The target was a plant bHLH transcription factor ACT-like domain-containing protein.

Target sequence: MQVSVSSVELEKKRGFRINVSMEKSQPELLTSVLEAFEELGLDVLDADVSCADDTAFRLEALGSSQSEAAERSVDEQMVRHAVLQAIKKCMDGSSI

Starting nanobody, numbered sequentially: EVQLVESGGGLVQPGGSLRLSCAASGRTFSIYPMAWFRQAPGQEREFVAGINKKGNIRLYADSVRGRFTNSRDNSKNTLYLQMNSLRAEDTAVYYCAASTRKDAYYNRGPGYFDYWGQGTLVTVSS

This is the structural model for those sequences.
Amino acid sequence: MQVSVSSVELEKKRGFRINVSMEKSQPELLTSVLEAFEELGLDVLDADVSCADDTAFRLEALGSSQSEAAERSVDEQMVRHAVLQAIKKCMDGSSI
Amino acid sequence: EVQLVESGGGLVQPGGSLRLSCAASGRTFSIYPMAWFRQAPGQEREFVAGINKKGNIRLYADSVRGRFTNSRDNSKNTLYLQMNSLRAEDTAVYYCAASTRKDAYYNRGPGYFDYWGQGTLVTVSS
Repeated sequence: MQVSVSSVELEKKRGFRINVSMEKSQPELLTSVLEAFEELGLDVLDADVSCADDTAFRLEALGSSQSEAAERSVDEQMVRHAVLQAIKKCMDGSSI
Repeated sequence: EVQLVESGGGLVQPGGSLRLSCAASGRTFSIYPMAWFRQAPGQEREFVAGINKKGNIRLYADSVRGRFTNSRDNSKNTLYLQMNSLRAEDTAVYYCAASTRKDAYYNRGPGYFDYWGQGTLVTVSS
């Protein structure tokens, strides 16, 4: 499992380039990651996703802050942590 | 209520490229998630690529990732599939599909899609 987040400057806004790579996908993983972005106040500008029930999950996304408040309060570490927590939630939910 | 027409299919050699188009008519193109499916002889209809209504979130089957690019132009009511590095196993009838469900772009079952085109044949053969 690899999650990388780097800051990028998008015209007028701070953004993040987010890459997720997992050896085993989960059915709700994309939805959970998208929800994490919304909770952080990030808009998805662009995303390419590859996923299947029994194969690797790959996400390459470019996100931007929705507001000045999100821009001031959100950094690379917070984004990475939120994505990791979303993944952990999916993995824990499937262990029952 | 929506009519979908695929075009761009044909015969191509392995390693070649094709670009499929799906023209939509009716009042609803820009509000629907859309997808490409394909069906080879004797096989069930298989998900190829999905795209949300804005066109900024794209989902691909693992078998086509890195080779196919799904896109849409809502001003032209057209969905596209750029197919590169084509292989014999890509031979199929390709179908454009649209859904009235906003979350359909990440669902890979044909039952999530309400409108279908008639298909365009792609043959990859030397």

All structures and binding changes here were predicted by computer, not measured.

## Trial 1

The binder received tyrosine in place of Arg58 and arginine in place of Tyr105. In CDR2, Arg58 had formed salt bridges with the target's Asp46 and Asp48 and paired its backbone with Ala47 and Val49. In CDR3, Tyr105 had grazed target Leu34. Predicted binding was far weaker, with no reliable placement on the target. Losing a positive charge beside the aspartates was a plausible cause.

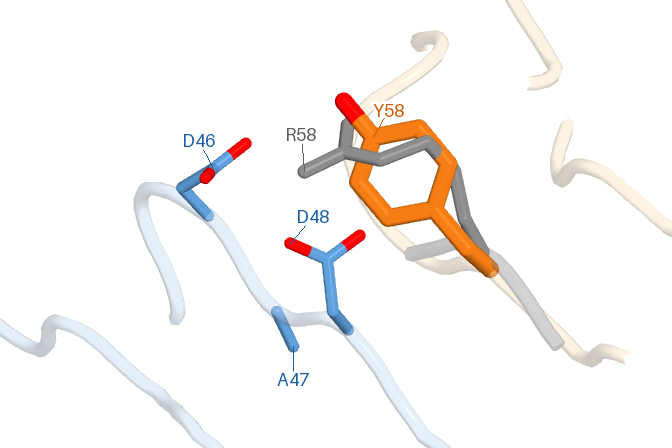
Tyrosine in place of Arg58, overlaid on the earlier pose near target Asp46 and Asp48 (old side chain gray, new orange, target blue). Here and below, any dashes link polar atoms that lie close in one sampled model; the text follows the consensus of the predictions, so the two can differ.

## Trial 2

Arginine went in place of binder Asn56, which had hydrogen-bonded to target Val44's backbone, and isoleucine in place of Tyr106, which had rested against target Leu30. The result was weaker predicted binding. Arg56 kept the backbone pairing with target Ala47 and leaned on Leu45, while binder Ile106 and Leu59 both touched Leu30. The Val44 bond was gone, perhaps because it needed asparagine's short amide.

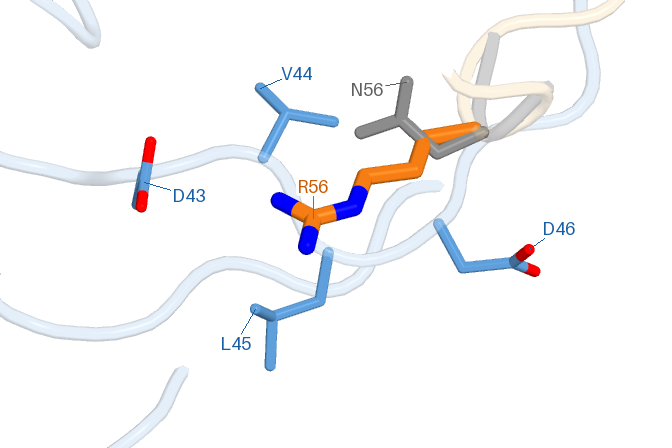
Arginine in place of Asn56, near target Val44 and Leu45.

## Trial 3

The binder took tryptophan in place of Arg58, glycine in place of Leu59, valine in place of Tyr106 and lysine in place of Arg108. The originals had met, respectively, the target's Asp46 and Asp48, Val49 and Cys51, Leu30, and Asp53. Predicted binding became far weaker, and the pose uncertain. Charge pairing and hydrophobic packing had probably both suffered.

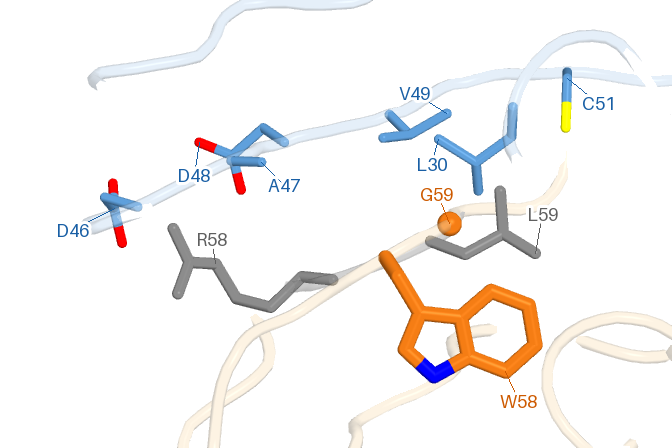
Tryptophan and glycine at 58 and 59, overlaid near target Asp48 and Val49.

## Trial 4

Next came valine in place of binder Asn56, phenylalanine in place of Arg58, arginine in place of Tyr105 and methionine in place of Tyr106. The first pair had bonded to the target strand, and the tyrosines had bordered its helix. The variant had far weaker predicted binding and no dependable pose. Neither valine nor phenylalanine could offer side-chain hydrogen bonds, which may have mattered.

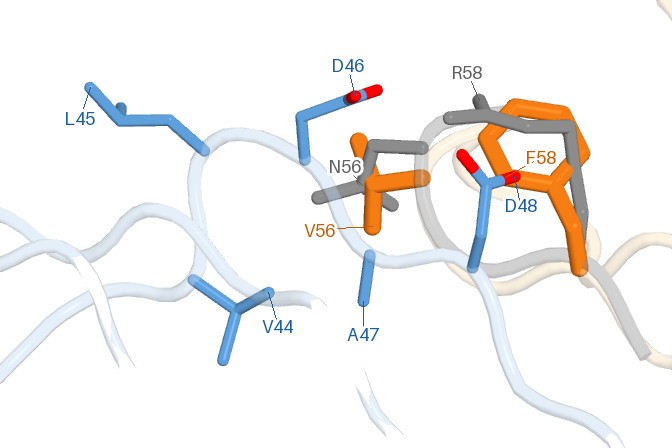
Valine and phenylalanine at 56 and 58, overlaid near target Val44 to Asp48.

## Trial 5

Lysine in place of binder Asn56, target Val44's partner, accompanied tryptophan in place of Arg58 and tyrosine in place of Arg108. Both arginines had paired with target aspartates. Predicted binding was far weaker, leaving the contacts unresolved. A new positive charge at 56 apparently could not compensate for those removed.

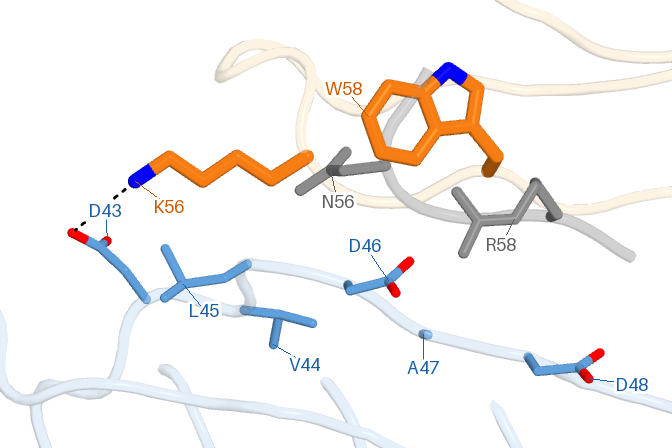
Lysine and tryptophan at 56 and 58, near target Asp43 to Asp48.

## Trial 6

The binder gained aspartate in place of Asn56, lysine in place of Arg58, lysine in place of Leu59 and serine in place of Tyr105. The first three had lined the target's Val44 to Cys51, and Tyr105 had brushed Leu34. Far weaker predicted binding followed, without a trustworthy pose. Although position 58 stayed positive, an acid near an acidic strand and a charge at a hydrophobic contact were likely liabilities.

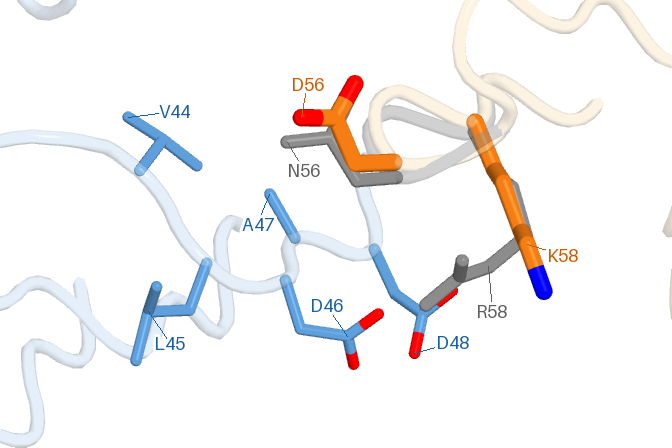
Aspartate and lysine at 56 and 58, overlaid near target Val44 to Asp48.

## Trial 7

Asparagine in place of binder Arg58 and proline in place of Arg108 changed the partners of target Asp46, Asp48 and Asp53. Predicted binding was far weaker, and no clear arrangement emerged. Neither replacement could form a salt bridge, and proline may also have bent CDR3.

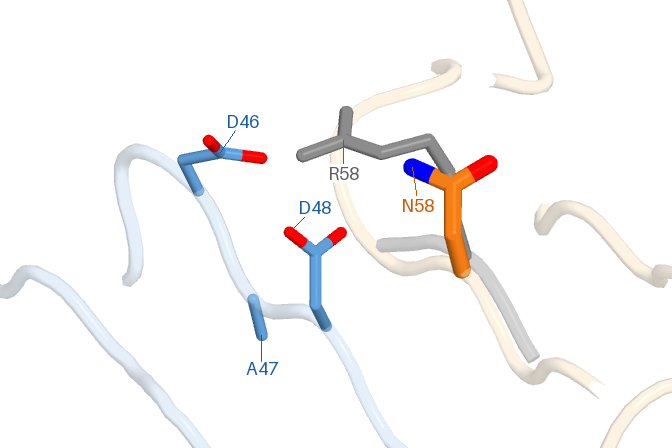
Asparagine in place of Arg58, near target Asp46 and Asp48.

## Trial 8

This trial put leucine in place of binder Arg58, tryptophan in place of Leu59 and phenylalanine in place of Arg108. The arginines had met target aspartates, and Leu59 had touched Val49 and Cys51. It gave far weaker predicted binding and an unsettled pose. Hydrophobic bulk seemed a poor exchange for complementary charge.

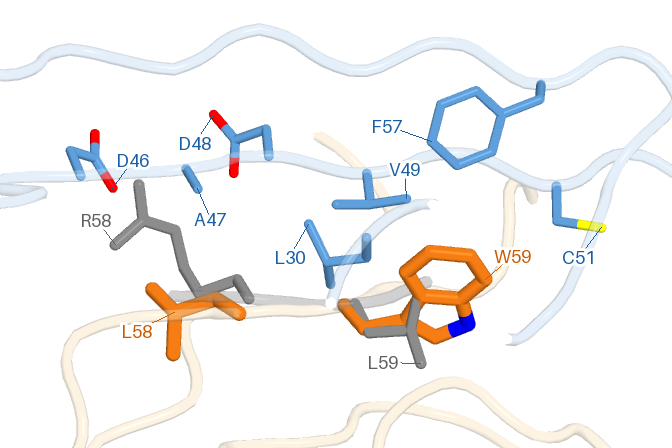
Leucine and tryptophan at 58 and 59, near target Asp48 and Val49.

## Trial 9

The binder received leucine in place of Asn56, valine in place of Ile57, methionine in place of Leu59 and proline in place of Arg108. Ile57 had nestled against target Leu34, Val44 and Ala47, while the others had met Val44, Val49 and Asp53, respectively. Predicted binding was far weaker, with no credible placement. Keeping Arg58 was evidently not enough.

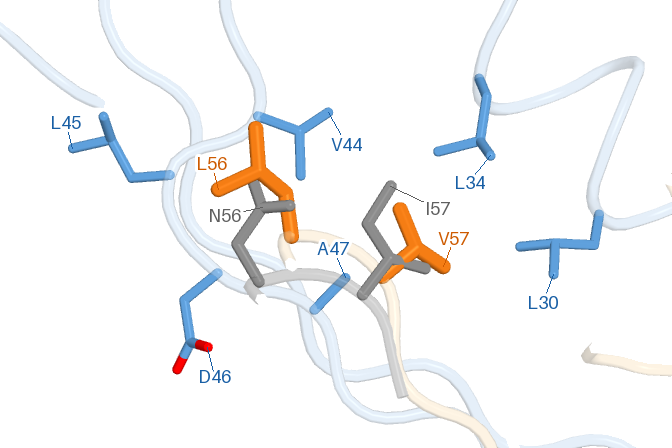
Leucine and valine at 56 and 57, near target Leu34 and Val44.

## Trial 10

Lysine went in place of binder Arg58, beside the target's aspartates, with isoleucine in place of Tyr105 and tryptophan in place of Tyr106, beside its helix. Predicted binding turned far weaker, and the pose was unreliable. Lysine may have lacked the reach of arginine's broad guanidinium group, though the tyrosine substitutions could equally have been responsible.

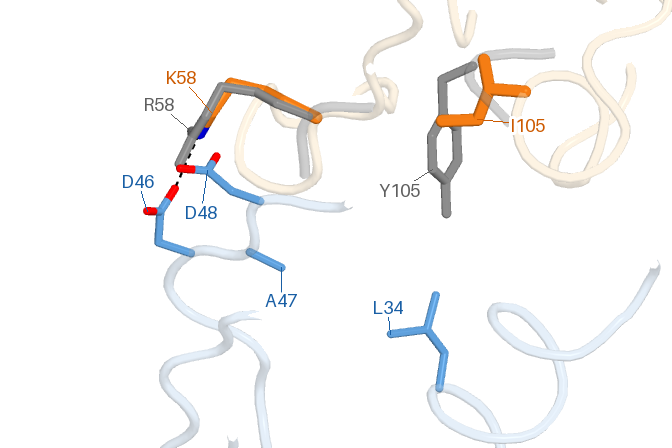
Lysine and isoleucine at 58 and 105, near target Asp46, Asp48 and Leu34.

## Trial 11

Serine in place of binder Phe29, in CDR1, came with arginine in place of Lys54, in CDR2. Neither original had steadily touched the target. Predicted binding was stronger, and this became the best design so far. Arg54 formed a salt bridge with target Asp43, although binder Asp62 lost its hydrogen bond to target Ser50. The bridge was the likeliest explanation, but Ser29, still without steady contact, could have helped indirectly.

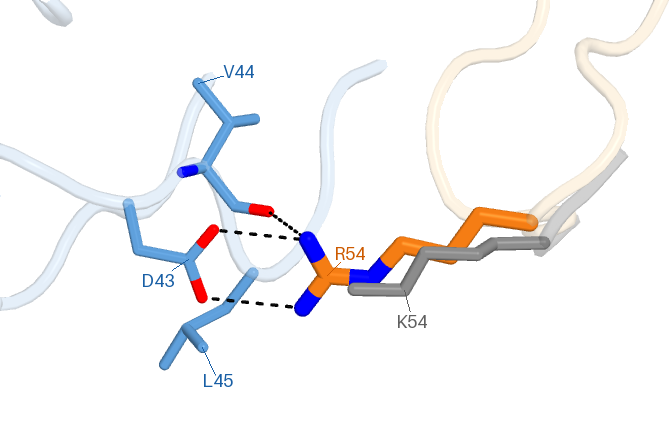
Arginine in place of Lys54, near target Asp43.

## Trial 12

That design took glutamate in place of Arg54, threonine in place of Asn56, glutamate in place of Ile57 and isoleucine in place of Leu59. These positions had contacted target Asp43, Val44, Leu34 and Val49, respectively. Predicted binding was far weaker, with no convincing pose. Glutamate was probably repelled by Asp43 and ill-suited to the hydrophobic Leu34.

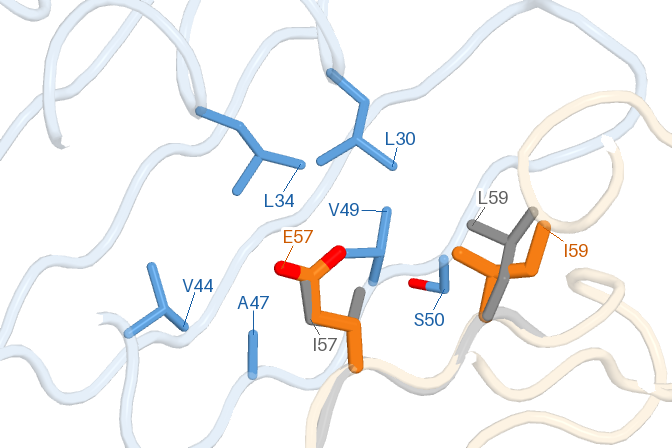
Glutamate and isoleucine at 57 and 59, overlaid near target Leu34 and Val49.

## Trial 13

The substitutions were leucine in place of binder Asn56, phenylalanine in place of Ile57, phenylalanine in place of Tyr105 and tyrosine in place of Arg108. Asn56 had bonded to target Val44, Ile57 and Tyr105 had bordered the helix, and Arg108 had by now paired with target Asp54. The outcome was far weaker predicted binding and an indeterminate pose. Lost polar bonds or crowding at 57 could have explained it.

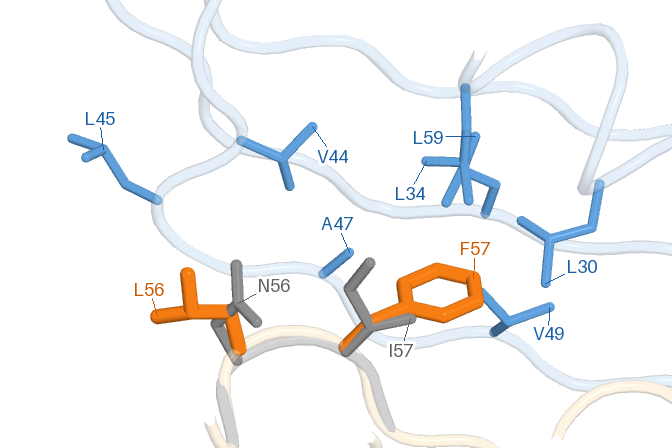
Leucine and phenylalanine at 56 and 57, overlaid near target Val44 and Leu34.

## Trial 14

The binder received glutamine in place of Arg54, valine in place of Ile57 and glycine in place of Tyr106. The originals had bridged to target Asp43, pressed on Leu34, and skimmed Leu30 and Thr31. Predicted binding was weaker. Gln54 found no steady partner, Val57 touched target Ala47 instead of Leu34, and Gly106 grazed Leu30. Binder Leu59 picked up target Cys51, apparently too little to offset the lost bridge and helix contact.

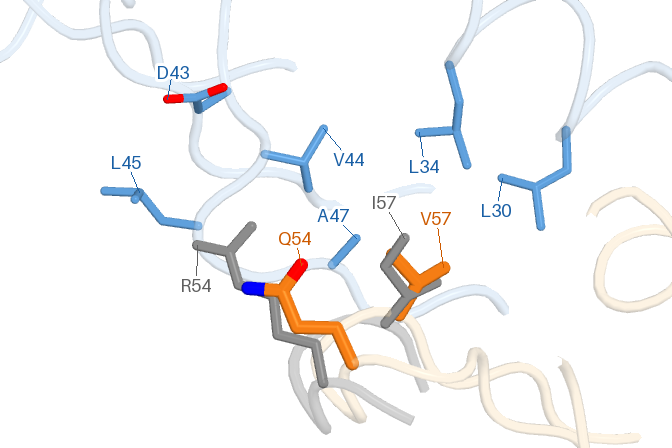
Glutamine and valine at 54 and 57, near target Asp43, Leu34 and Ala47.

## Trial 15

CDR2 took leucine in place of Arg54, methionine in place of Asn56, asparagine in place of Ile57 and histidine in place of Arg58. Together the originals had engaged the target's acidic strand and Leu34. Predicted binding was far weaker, and the placement doubtful. Positive charge had been stripped away and a polar group put at a hydrophobic contact, both probably costly.

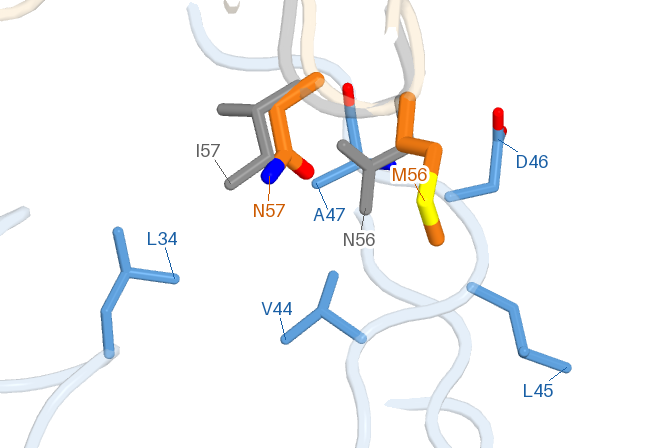
Methionine and asparagine at 56 and 57, overlaid near target Val44 and Leu34.

## Trial 16

CDR3 received alanine in place of Ser99, leucine in place of Asp103, proline in place of Ala104 and glutamate in place of Tyr112. None had steadily contacted the target. With stronger predicted binding, this became the best design so far. The replacements made no steady contact either, but binder Tyr105 settled against target Leu30 and Tyr106 hydrogen-bonded to Glu28, while binder Leu59 left target Val49. The substitutions may have reshaped the loop and repositioned its tyrosines.

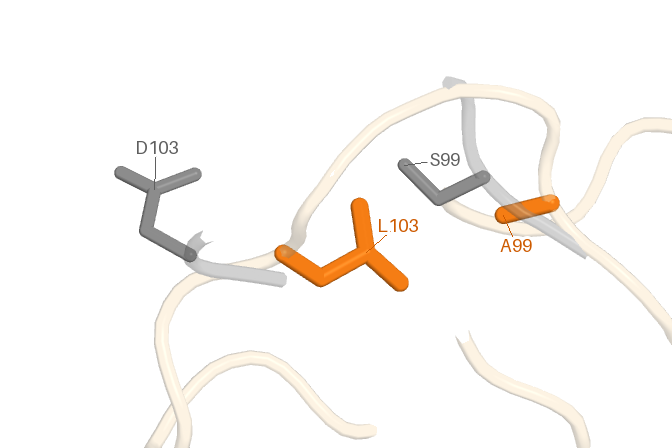
Alanine and leucine at 99 and 103, with no target residue close enough to draw.

## Trial 17

Asparagine went in place of binder Tyr32 and alanine in place of Pro33, both in CDR1, with aspartate in place of Gly111 in CDR3. None had a steady target partner. Predicted binding grew stronger, and these substitutions were carried forward. Binder Leu59 regained target Val49, Tyr106 traded target Glu28 for packing against Gln26 and Asp53, and binder Asp62 left target Ala52. The new residues themselves formed no lasting contacts, so their effect was presumably indirect.

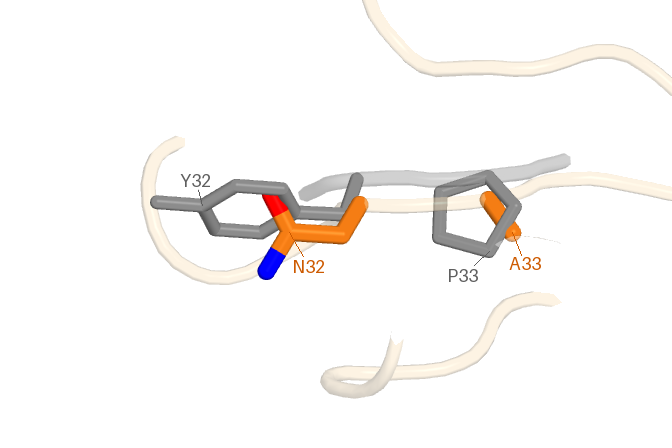
Asparagine and alanine at 32 and 33, with no target residue close enough to draw.

## Trial 18

The binder took tyrosine in place of Arg54, tyrosine in place of Arg58, tryptophan in place of Leu59 and glutamate in place of Arg108. The first two had paired with target aspartates, Leu59 had touched Val49, and Arg108 had bonded to Cys51's backbone. Predicted binding was far weaker, with no secure pose. So much positive charge was probably hard to spare against this acidic surface.

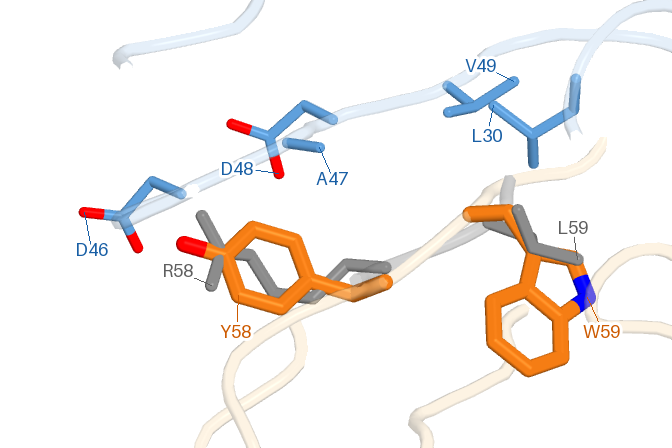
Tyrosine and tryptophan at 58 and 59, overlaid near target Asp48 and Val49.

## What the predictions favored

The overall best came from trial 17 and also carried the substitutions of trials 11 and 16. Its predicted binding was far stronger than the starting nanobody's, and its interface was confidently modelled.

Final sequence: EVQLVESGGGLVQPGGSLRLSCAASGRTSSINAMAWFRQAPGQEREFVAGINKRGNIRLYADSVRGRFTNSRDNSKNTLYLQMNSLRAEDTAVYYCAAATRKLPYYNRGPDEFDYWGQGTLVTVSS

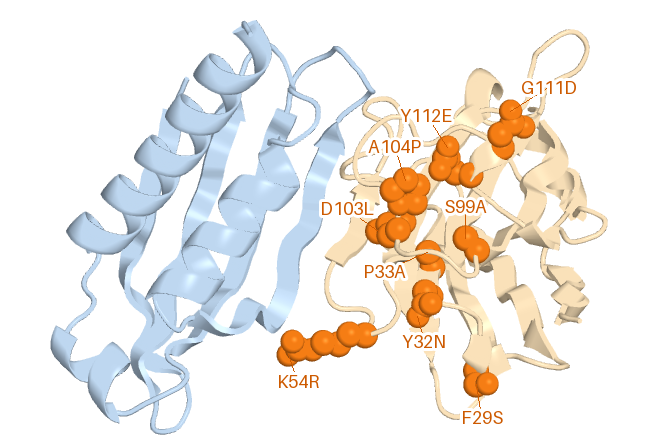
The final complex, with the target pale blue, the binder pale orange and the changed side chains as orange spheres.

The predictions favored a binder that paired backbone to backbone with the target's strand, through Asn56, Arg58 and Tyr60, and answered its acids with arginine: Arg54 for target Asp43, and Arg58 for Asp46 and Asp48. Asn56 also supplied a short polar side chain for target Val44's backbone, while Ile57 and Leu59 provided medium-sized aliphatic groups for target Leu34 and Val49.

Around this core, binder Tyr105 covered target Leu30 and Leu34, Tyr106 lay against target Gln26, Pro27 and Asp53, and Arg108 bonded to target Cys51's backbone. The framework added Asp62 for target Ser50 and Arg65 for target Glu60.

No substitution was tested alone, so these preferences remained inferences. Still, every variant that altered binder positions 56 to 59, 105, 106 or 108 had weaker predicted binding. The predictions favored refining the loops around those residues, and avoiding acids or hydrophobic groups opposite the target's aspartates, and charges at its hydrophobic contacts.